# Antibody variants against 2-iminobutanoate/2-iminopropanoate deaminase

The target is 2-iminobutanoate/2-iminopropanoate deaminase: MSNTVVRRIIQSSFAPAAIGPYSQAVLVDKTLYISGQLGLDTQTGSLVPGGVEAEAKKALDNMGHILEAAGISYKNVVKTTVLLADIGDFGKVNEIYRQYFTENFPARAAYQVAALPRAGRVEIEAVAVVGTIEEQ

The starting antibody Fv, with its heavy chain (HC) and light chain (LC) each numbered sequentially: VH: QVQLVQSGAEVKKPGASVKVSCKASGYTASFGTINWVRQAPGQGLEWMGWIYRYSGSTNYAQKVQGRVTMTADTSTSTAYMDLRSLRSDDTAVYYCARLGSEILPTGLYVWGQGTTVTVSS VL: DIVMTQTPLSLSVTPGQPASISCKSSQSLVQSDGVIFLYWYLQKPGQPPQLLIYKVSNRASGVPDRFSGSGSGTDFTLKISRVEAEDVGIYYCMQDLKGPETFGQGTKVEIK

This is the structural model for those sequences.
Amino acid sequence: MSNTVVRRIIQSSFAPAAIGPYSQAVLVDKTLYISGQLGLDTQTGSLVPGGVEAEAKKALDNMGHILEAAGISYKNVVKTTVLLADIGDFGKVNEIYRQYFTENFPARAAYQVAALPRAGRVEIEAVAVVGTIEEQ
Amino acid sequence: QVQLVQSGAEVKKPGASVKVSCKASGYTASFGTINWVRQAPGQGLEWMGWIYRYSGSTNYAQKVQGRVTMTADTSTSTAYMDLRSLRSDDTAVYYCARLGSEILPTGLYVWGQGTTVTVSS
Amino acid sequence: DIVMTQTPLSLSVTPGQPASISCKSSQSLVQSDGVIFLYWYLQKPGQPPQLLIYKVSNRASGVPDRFSGSGSGTDFTLKISRVEAEDVGIYYCMQDLKGPETFGQGTKVEIK
């Protein structure tokens, strides 16, 4: 048995590029760790207009492009963390969120933070598993 | 393996519309982004746009903006490209192509067989 | 839009001889993390395009090792060390760094 752990950087040109000391996602063996996604337009690097709903949709689209780069989908996501500028927005974010996570939901934490980068209204990070998931 | 199977050839008159289908088979559970590329007779490849099926988000080439609609039906694993107000210079072979991943070759990895659309009076 | 310029546009090669195709982009294809989004496609007569080389130098599955890609920044090259009859077709470079995705004009490779 090998002691080697395989680490791979996962990148999508359809999601905002990393602009600091982080990766869009890191795959370790079968586990994909996805950096928190803001509602950024990939081409401009700016927050999309339309408030927290538009930002949540874009953040999840950005996450989806990263998942696609790893050959998987939202169904492979097992954990999410939803960071909110205002906890009062959770209901609105939840309505967007359920359009992407429709069954066998990831484990989730959601909470308000003091501030988000770019004065964002929502940031969503995820952990996913590469491969076919058998539900029991 | 993934295959993309497109609808058959179409002959149209100027001003009409055409809707080309692209059905994915194989490991379609990870199907997300489909690109459309066309090729006029004797010409090079021209990117038309993509659709991301999970959100319905699209990105269209400026040359066809306003005349094209790309949609997807997840239940049938089928993407569609609808081009309206056809002109003679829309005569081309239309391809759908699936984006690869870091586990598979990246870029436009899998291409459909092409759909010939002829626009003539 | 990123403009992709191929040279030559046409190439006539004696079988067994090398061929080289240049692709230049109007701006760097290097992403901030160092990844380079340059691809090569071959369209054989009567067929759809097929992926040949991804991310500058990686051969797609089933592509013979006589094909190689190189380059960085704005200058890229596809080489065929020994052209065979099955290599006839039109070669395209493509960038996928920034939408809209764009192709070079194509290089037609023929056998003398």

All structures and outcomes here come from computed predictions, not from measurements of binding.

## HC Y52F

Is HC Y52F, in CDR-H2, favourable or unfavourable for binding? It is predicted to be favourable compared with the start.

HC Tyr52 rests against the target helix at Asp61, Gly64 and His65 and hydrogen-bonds to target Tyr74. Phenylalanine keeps the helix contacts and packs against Tyr74 instead, suggesting that this spot suits a plain ring better than one with a hydroxyl. This variant becomes the current lead.

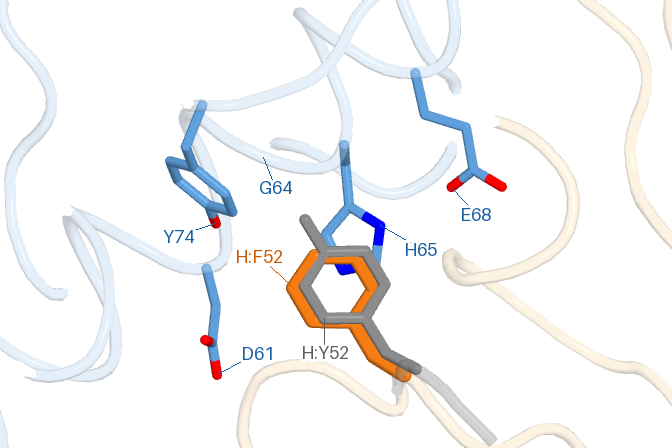
HC Y52F, with the old side chain gray, the new one orange, and target Asp61, Gly64, His65, Glu68 and Tyr74 blue. Only one of the repeated predictions is pictured each time, with dashes for its possible hydrogen bonds; only those that persist from model to model count as bonds in the text.

## HC S57H

Is HC S57H, in CDR-H2, beneficial, detrimental or neutral? It is predicted to be strongly detrimental.

HC Ser57 hydrogen-bonds to target Asp61, whereas histidine only grazes target Lys57, Lys58 and Asp61. The likely cost is a polar bond lost on a charged surface with nothing to replace it. Serine stays.

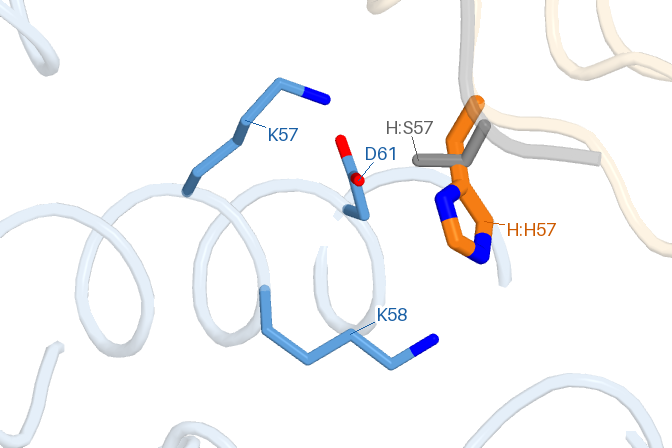
HC S57H beside target Lys57, Lys58 and Asp61.

## HC T33R

Does HC T33R, in CDR-H1, hurt binding? No, predicted binding is essentially unchanged.

HC Thr33 touches target Phe14 and hydrogen-bonds to target Glu68 through both backbone and side chain. Arginine lies against both residues and bonds to target His65, while the HC Gly32 backbone takes up a bond to Glu68. Other contacts come and go, apparently in balance. The current lead keeps threonine.

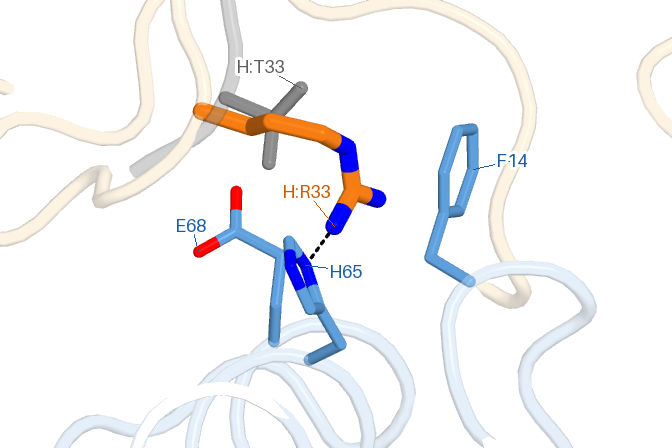
HC T33R with target Phe14, His65 and Glu68.

## HC T33D

Is HC T33D favourable or unfavourable? Unfavourable, according to the prediction.

Aspartate also trades threonine's bonds to target Glu68 for one to target His65, with HC Gly32 again stepping in. Unlike arginine, however, it puts a negative charge close to Glu68, and repulsion plausibly explains the difference. The swap is dropped.

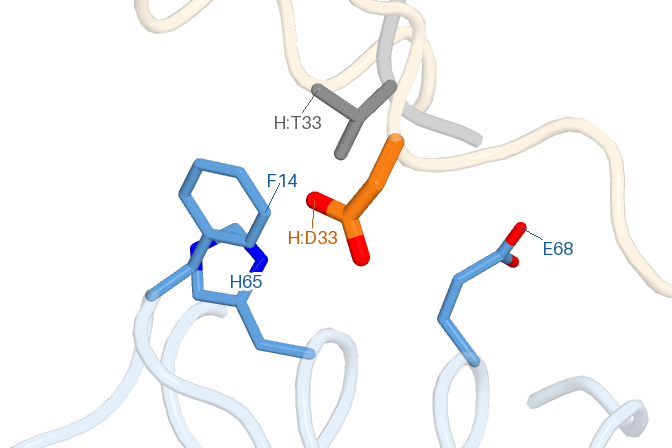
HC T33D with target Phe14, His65 and Glu68.

## HC T28L

Would you call HC T28L, in CDR-H1, beneficial, detrimental or neutral? Its computed effect is beneficial.

HC Thr28 has no lasting contact with the target, but leucine reaches Ile72 in a target loop. Nearby, HC Phe31 gains packing against target Gly64, Glu68 and Ser73. Pairing two hydrophobic side chains may help seat the whole CDR. This variant is now the current lead.

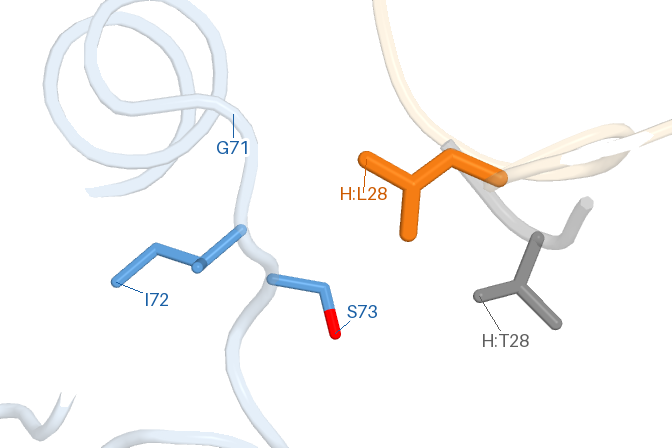
HC T28L near target Gly71, Ile72 and Ser73.

## HC T33I

Does HC T33I hurt binding? Yes, it is predicted to hurt badly.

Isoleucine is branched like threonine but lacks the hydroxyl that bonds to target Glu68. The variant cannot be placed reliably on the target, so there are no new contacts to interpret. Since arginine and aspartate each find a hydrogen bond and fare less badly, the position may need a polar group. Threonine stays.

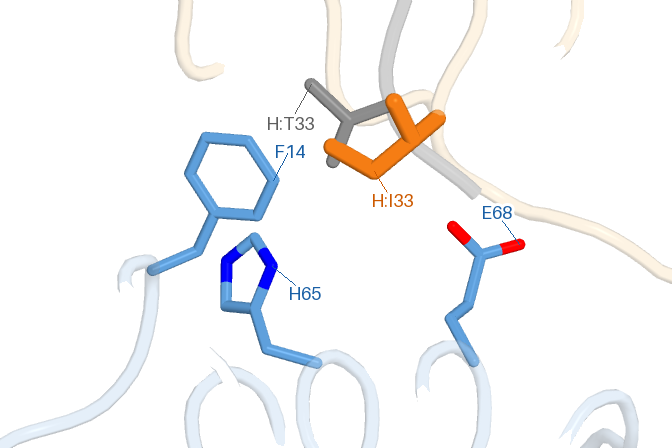
HC T33I with target Phe14, His65 and Glu68.

## HC Y54K

Is HC Y54K, in CDR-H2, favourable or unfavourable for binding? The prediction is favourable.

Like tyrosine, lysine lies against target Tyr74 and Tyr100 and bonds to the backbone of target Gln99, though a bond to the Tyr100 backbone goes. Elsewhere, LC Gln31 and LC Ser32 engage target Ala17 and Ala18, while HC Glu102 loses its salt bridge to target Arg8. A flexible side chain may let the antibody settle better, but these mixed changes give no clear cause. The swap joins the current lead.

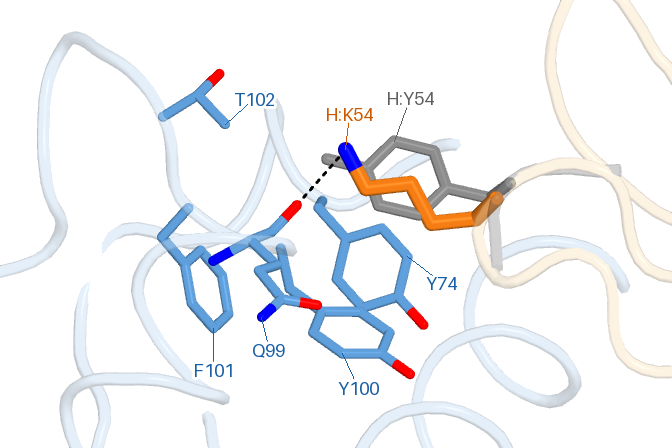
HC Y54K among target Tyr74, Gln99, Tyr100, Phe101 and Thr102.

## LC P100L

Is LC P100L, in CDR-L3, beneficial, detrimental or neutral? Beneficial, as modelled.

LC Pro100 makes no consistent contact, whereas leucine packs against target Gln43, as LC Lys98 now does too. Between them, LC Gly99 exchanges its bond to Gln43 for a backbone-to-backbone bond with target Ser13. Leucine's reach and the removal of proline's rigid ring may both contribute. The swap is carried forward.

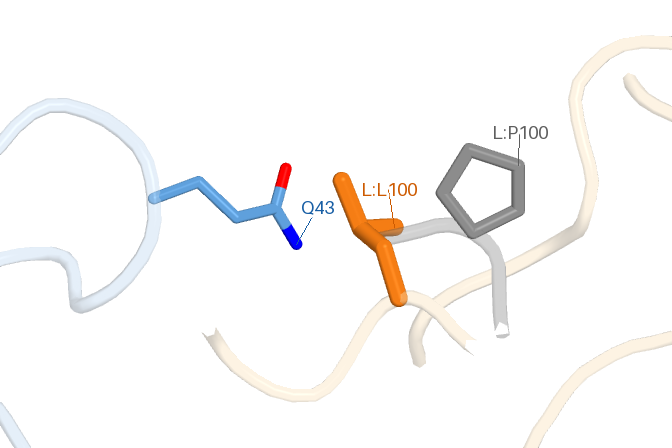
LC P100L beside target Gln43.

## LC D96T

Does LC D96T, in CDR-L3, hurt binding? No, binding is expected to stay about the same.

LC Asp96 hydrogen-bonds to target Ser13, and threonine does so through both side chain and backbone. The negative charge seems dispensable, and the added bond brings no evident gain. Aspartate stays.

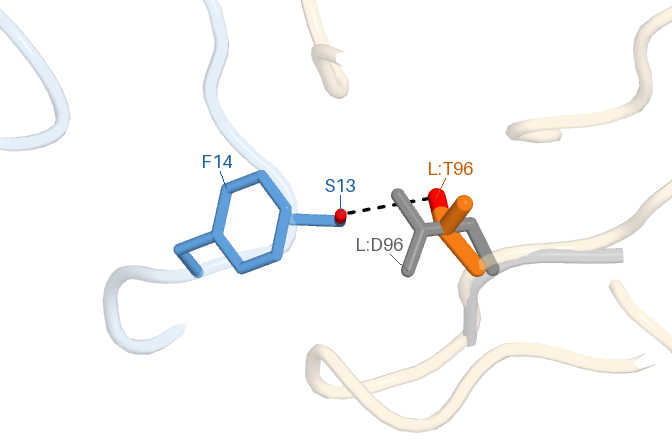
LC D96T with target Ser13 and Phe14.

## HC L99N

Is HC L99N, in CDR-H3, favourable or unfavourable? Neither; it looks neutral in the prediction.

HC Leu99 touches target Phe14 and Glu68, while the more polar asparagine keeps only Phe14. HC Tyr27 gains contact with target Gly71, and LC Lys55 loses a bond to target Gln11. These shifts appear to even out, and leucine is kept.

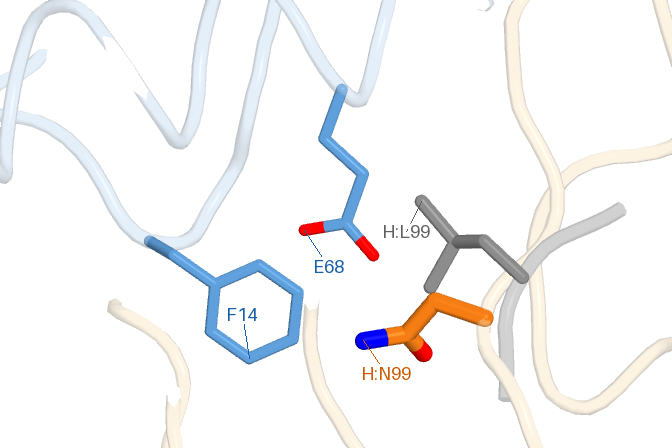
HC L99N with target Phe14 and Glu68.

## HC S57E

Which describes HC S57E: beneficial, detrimental or neutral? Its predicted effect is neutral.

In the current lead, HC Ser57 bonds to target Lys57 and Asp61. Glutamate instead forms a salt bridge with target Lys58 and a hydrogen bond with target His65, but sits near the like charge of Asp61. Unlike histidine, it replaces the bonds it removes, which may be why it breaks even. Serine remains.

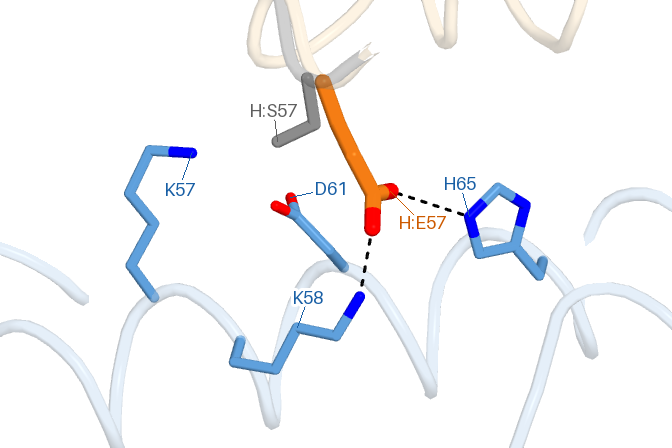
HC S57E among target Lys57, Lys58, Asp61 and His65.

## LC K98H

Does LC K98H, in CDR-L3, hurt binding? No, computed binding hardly changes.

LC Lys98 leans on target Gln43, and histidine touches both that residue and target Thr42. Lysine's charge does not seem essential against this uncharged polar pair. The current lead is unchanged.

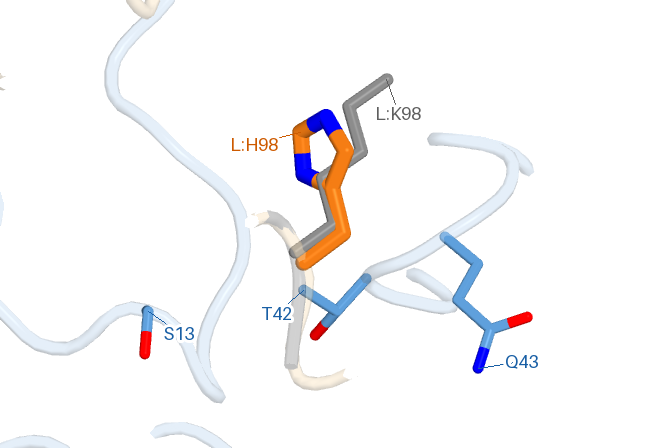
LC K98H near target Ser13, Thr42 and Gln43.

## LC D96L

Is LC D96L favourable or unfavourable for binding? Neither, by the prediction.

Leucine cannot make aspartate's side-chain bond to target Ser13, but it bonds there through its backbone and packs against target Ser13 and Phe14. CDR-H3 also gains contacts with target Ile10, Ala69 and Gly71. These additions may simply offset the lost bond. The swap is not kept.

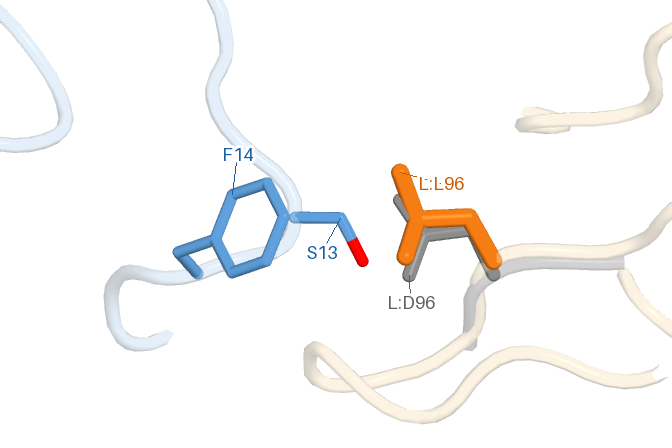
LC D96L with target Ser13 and Phe14.

## HC K54H

Is HC K54H beneficial, detrimental or neutral? Neutral, as computed.

Histidine reproduces lysine's packing against target Tyr74 and Tyr100 and its bond to the target Gln99 backbone. Tyrosine makes these contacts too, so its poorer showing might reflect its larger ring. Lysine stays.

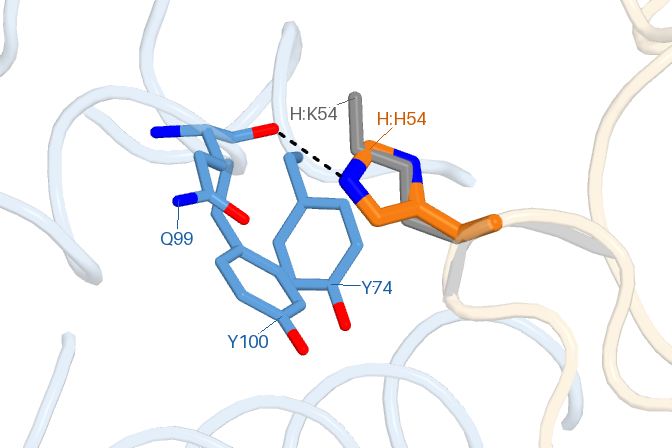
HC K54H with target Tyr74, Gln99 and Tyr100.

## LC F37M

Does LC F37M, in CDR-L1, hurt binding? No, modelled binding is essentially the same.

LC Phe37 spans Gln11, Ser12 and Ser13 in a target loop, while methionine touches only Gln11. The ring's wider coverage of this polar stretch apparently adds little. The current lead keeps phenylalanine.

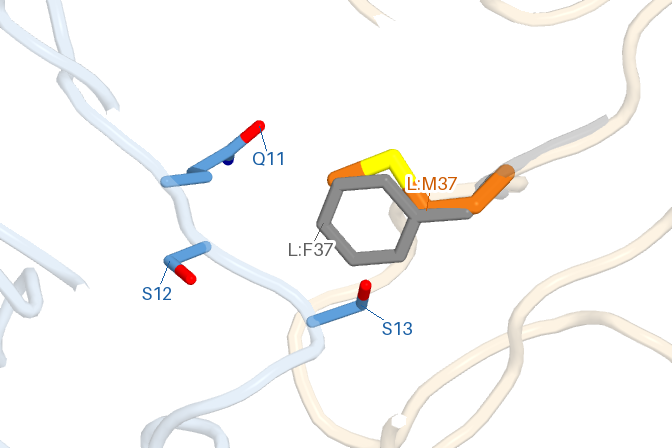
LC F37M beside target Gln11, Ser12 and Ser13.

## HC Y52F, HC T28L, HC Y54K and LC P100L together

The best design overall carries these four swaps, and its confidently predicted interface ranks far above that of the start.

Its sequence: VH: QVQLVQSGAEVKKPGASVKVSCKASGYLASFGTINWVRQAPGQGLEWMGWIFRKSGSTNYAQKVQGRVTMTADTSTSTAYMDLRSLRSDDTAVYYCARLGSEILPTGLYVWGQGTTVTVSS VL: DIVMTQTPLSLSVTPGQPASISCKSSQSLVQSDGVIFLYWYLQKPGQPPQLLIYKVSNRASGVPDRFSGSGSGTDFTLKISRVEAEDVGIYYCMQDLKGLETFGQGTKVEIK

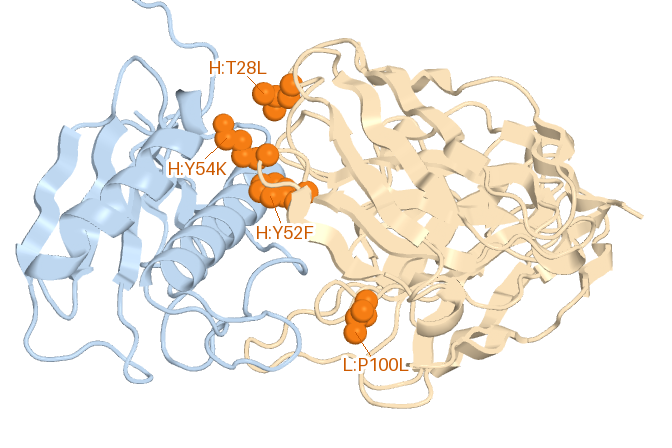
The whole final complex, with the target pale blue, the binder pale orange and the side chains that differ from the start as orange spheres.

## What this target wants from a binder

The predictions favour hydrophobic packing along the target's Asp61 to Glu68 helix and the loop after it. Phenylalanine at HC 52 covers the helix alongside HC Phe31 and HC Trp50, and leucine at HC 28 meets target Ile72. At HC 54, lysine or histidine is preferred to tyrosine against target Tyr74 and Tyr100. At LC 100, leucine is preferred to proline beside target Gln43.

The helix's charged residues appear to need hydrogen-bonding partners: HC Thr33 for target Glu68, and HC Ser57 for target Lys57 and Asp61. Arginine at HC 33 and glutamate at HC 57 find other bonds but offer no predicted gain. HC 99, LC 37, LC 96 and LC 98 likewise tolerate the swaps tried without improving.

The predictions argue against aspartate at HC 33, close to the target's acidic Glu68, and most strongly against isoleucine at HC 33 and histidine at HC 57, which seem to give up a hydrogen bond without supplying another.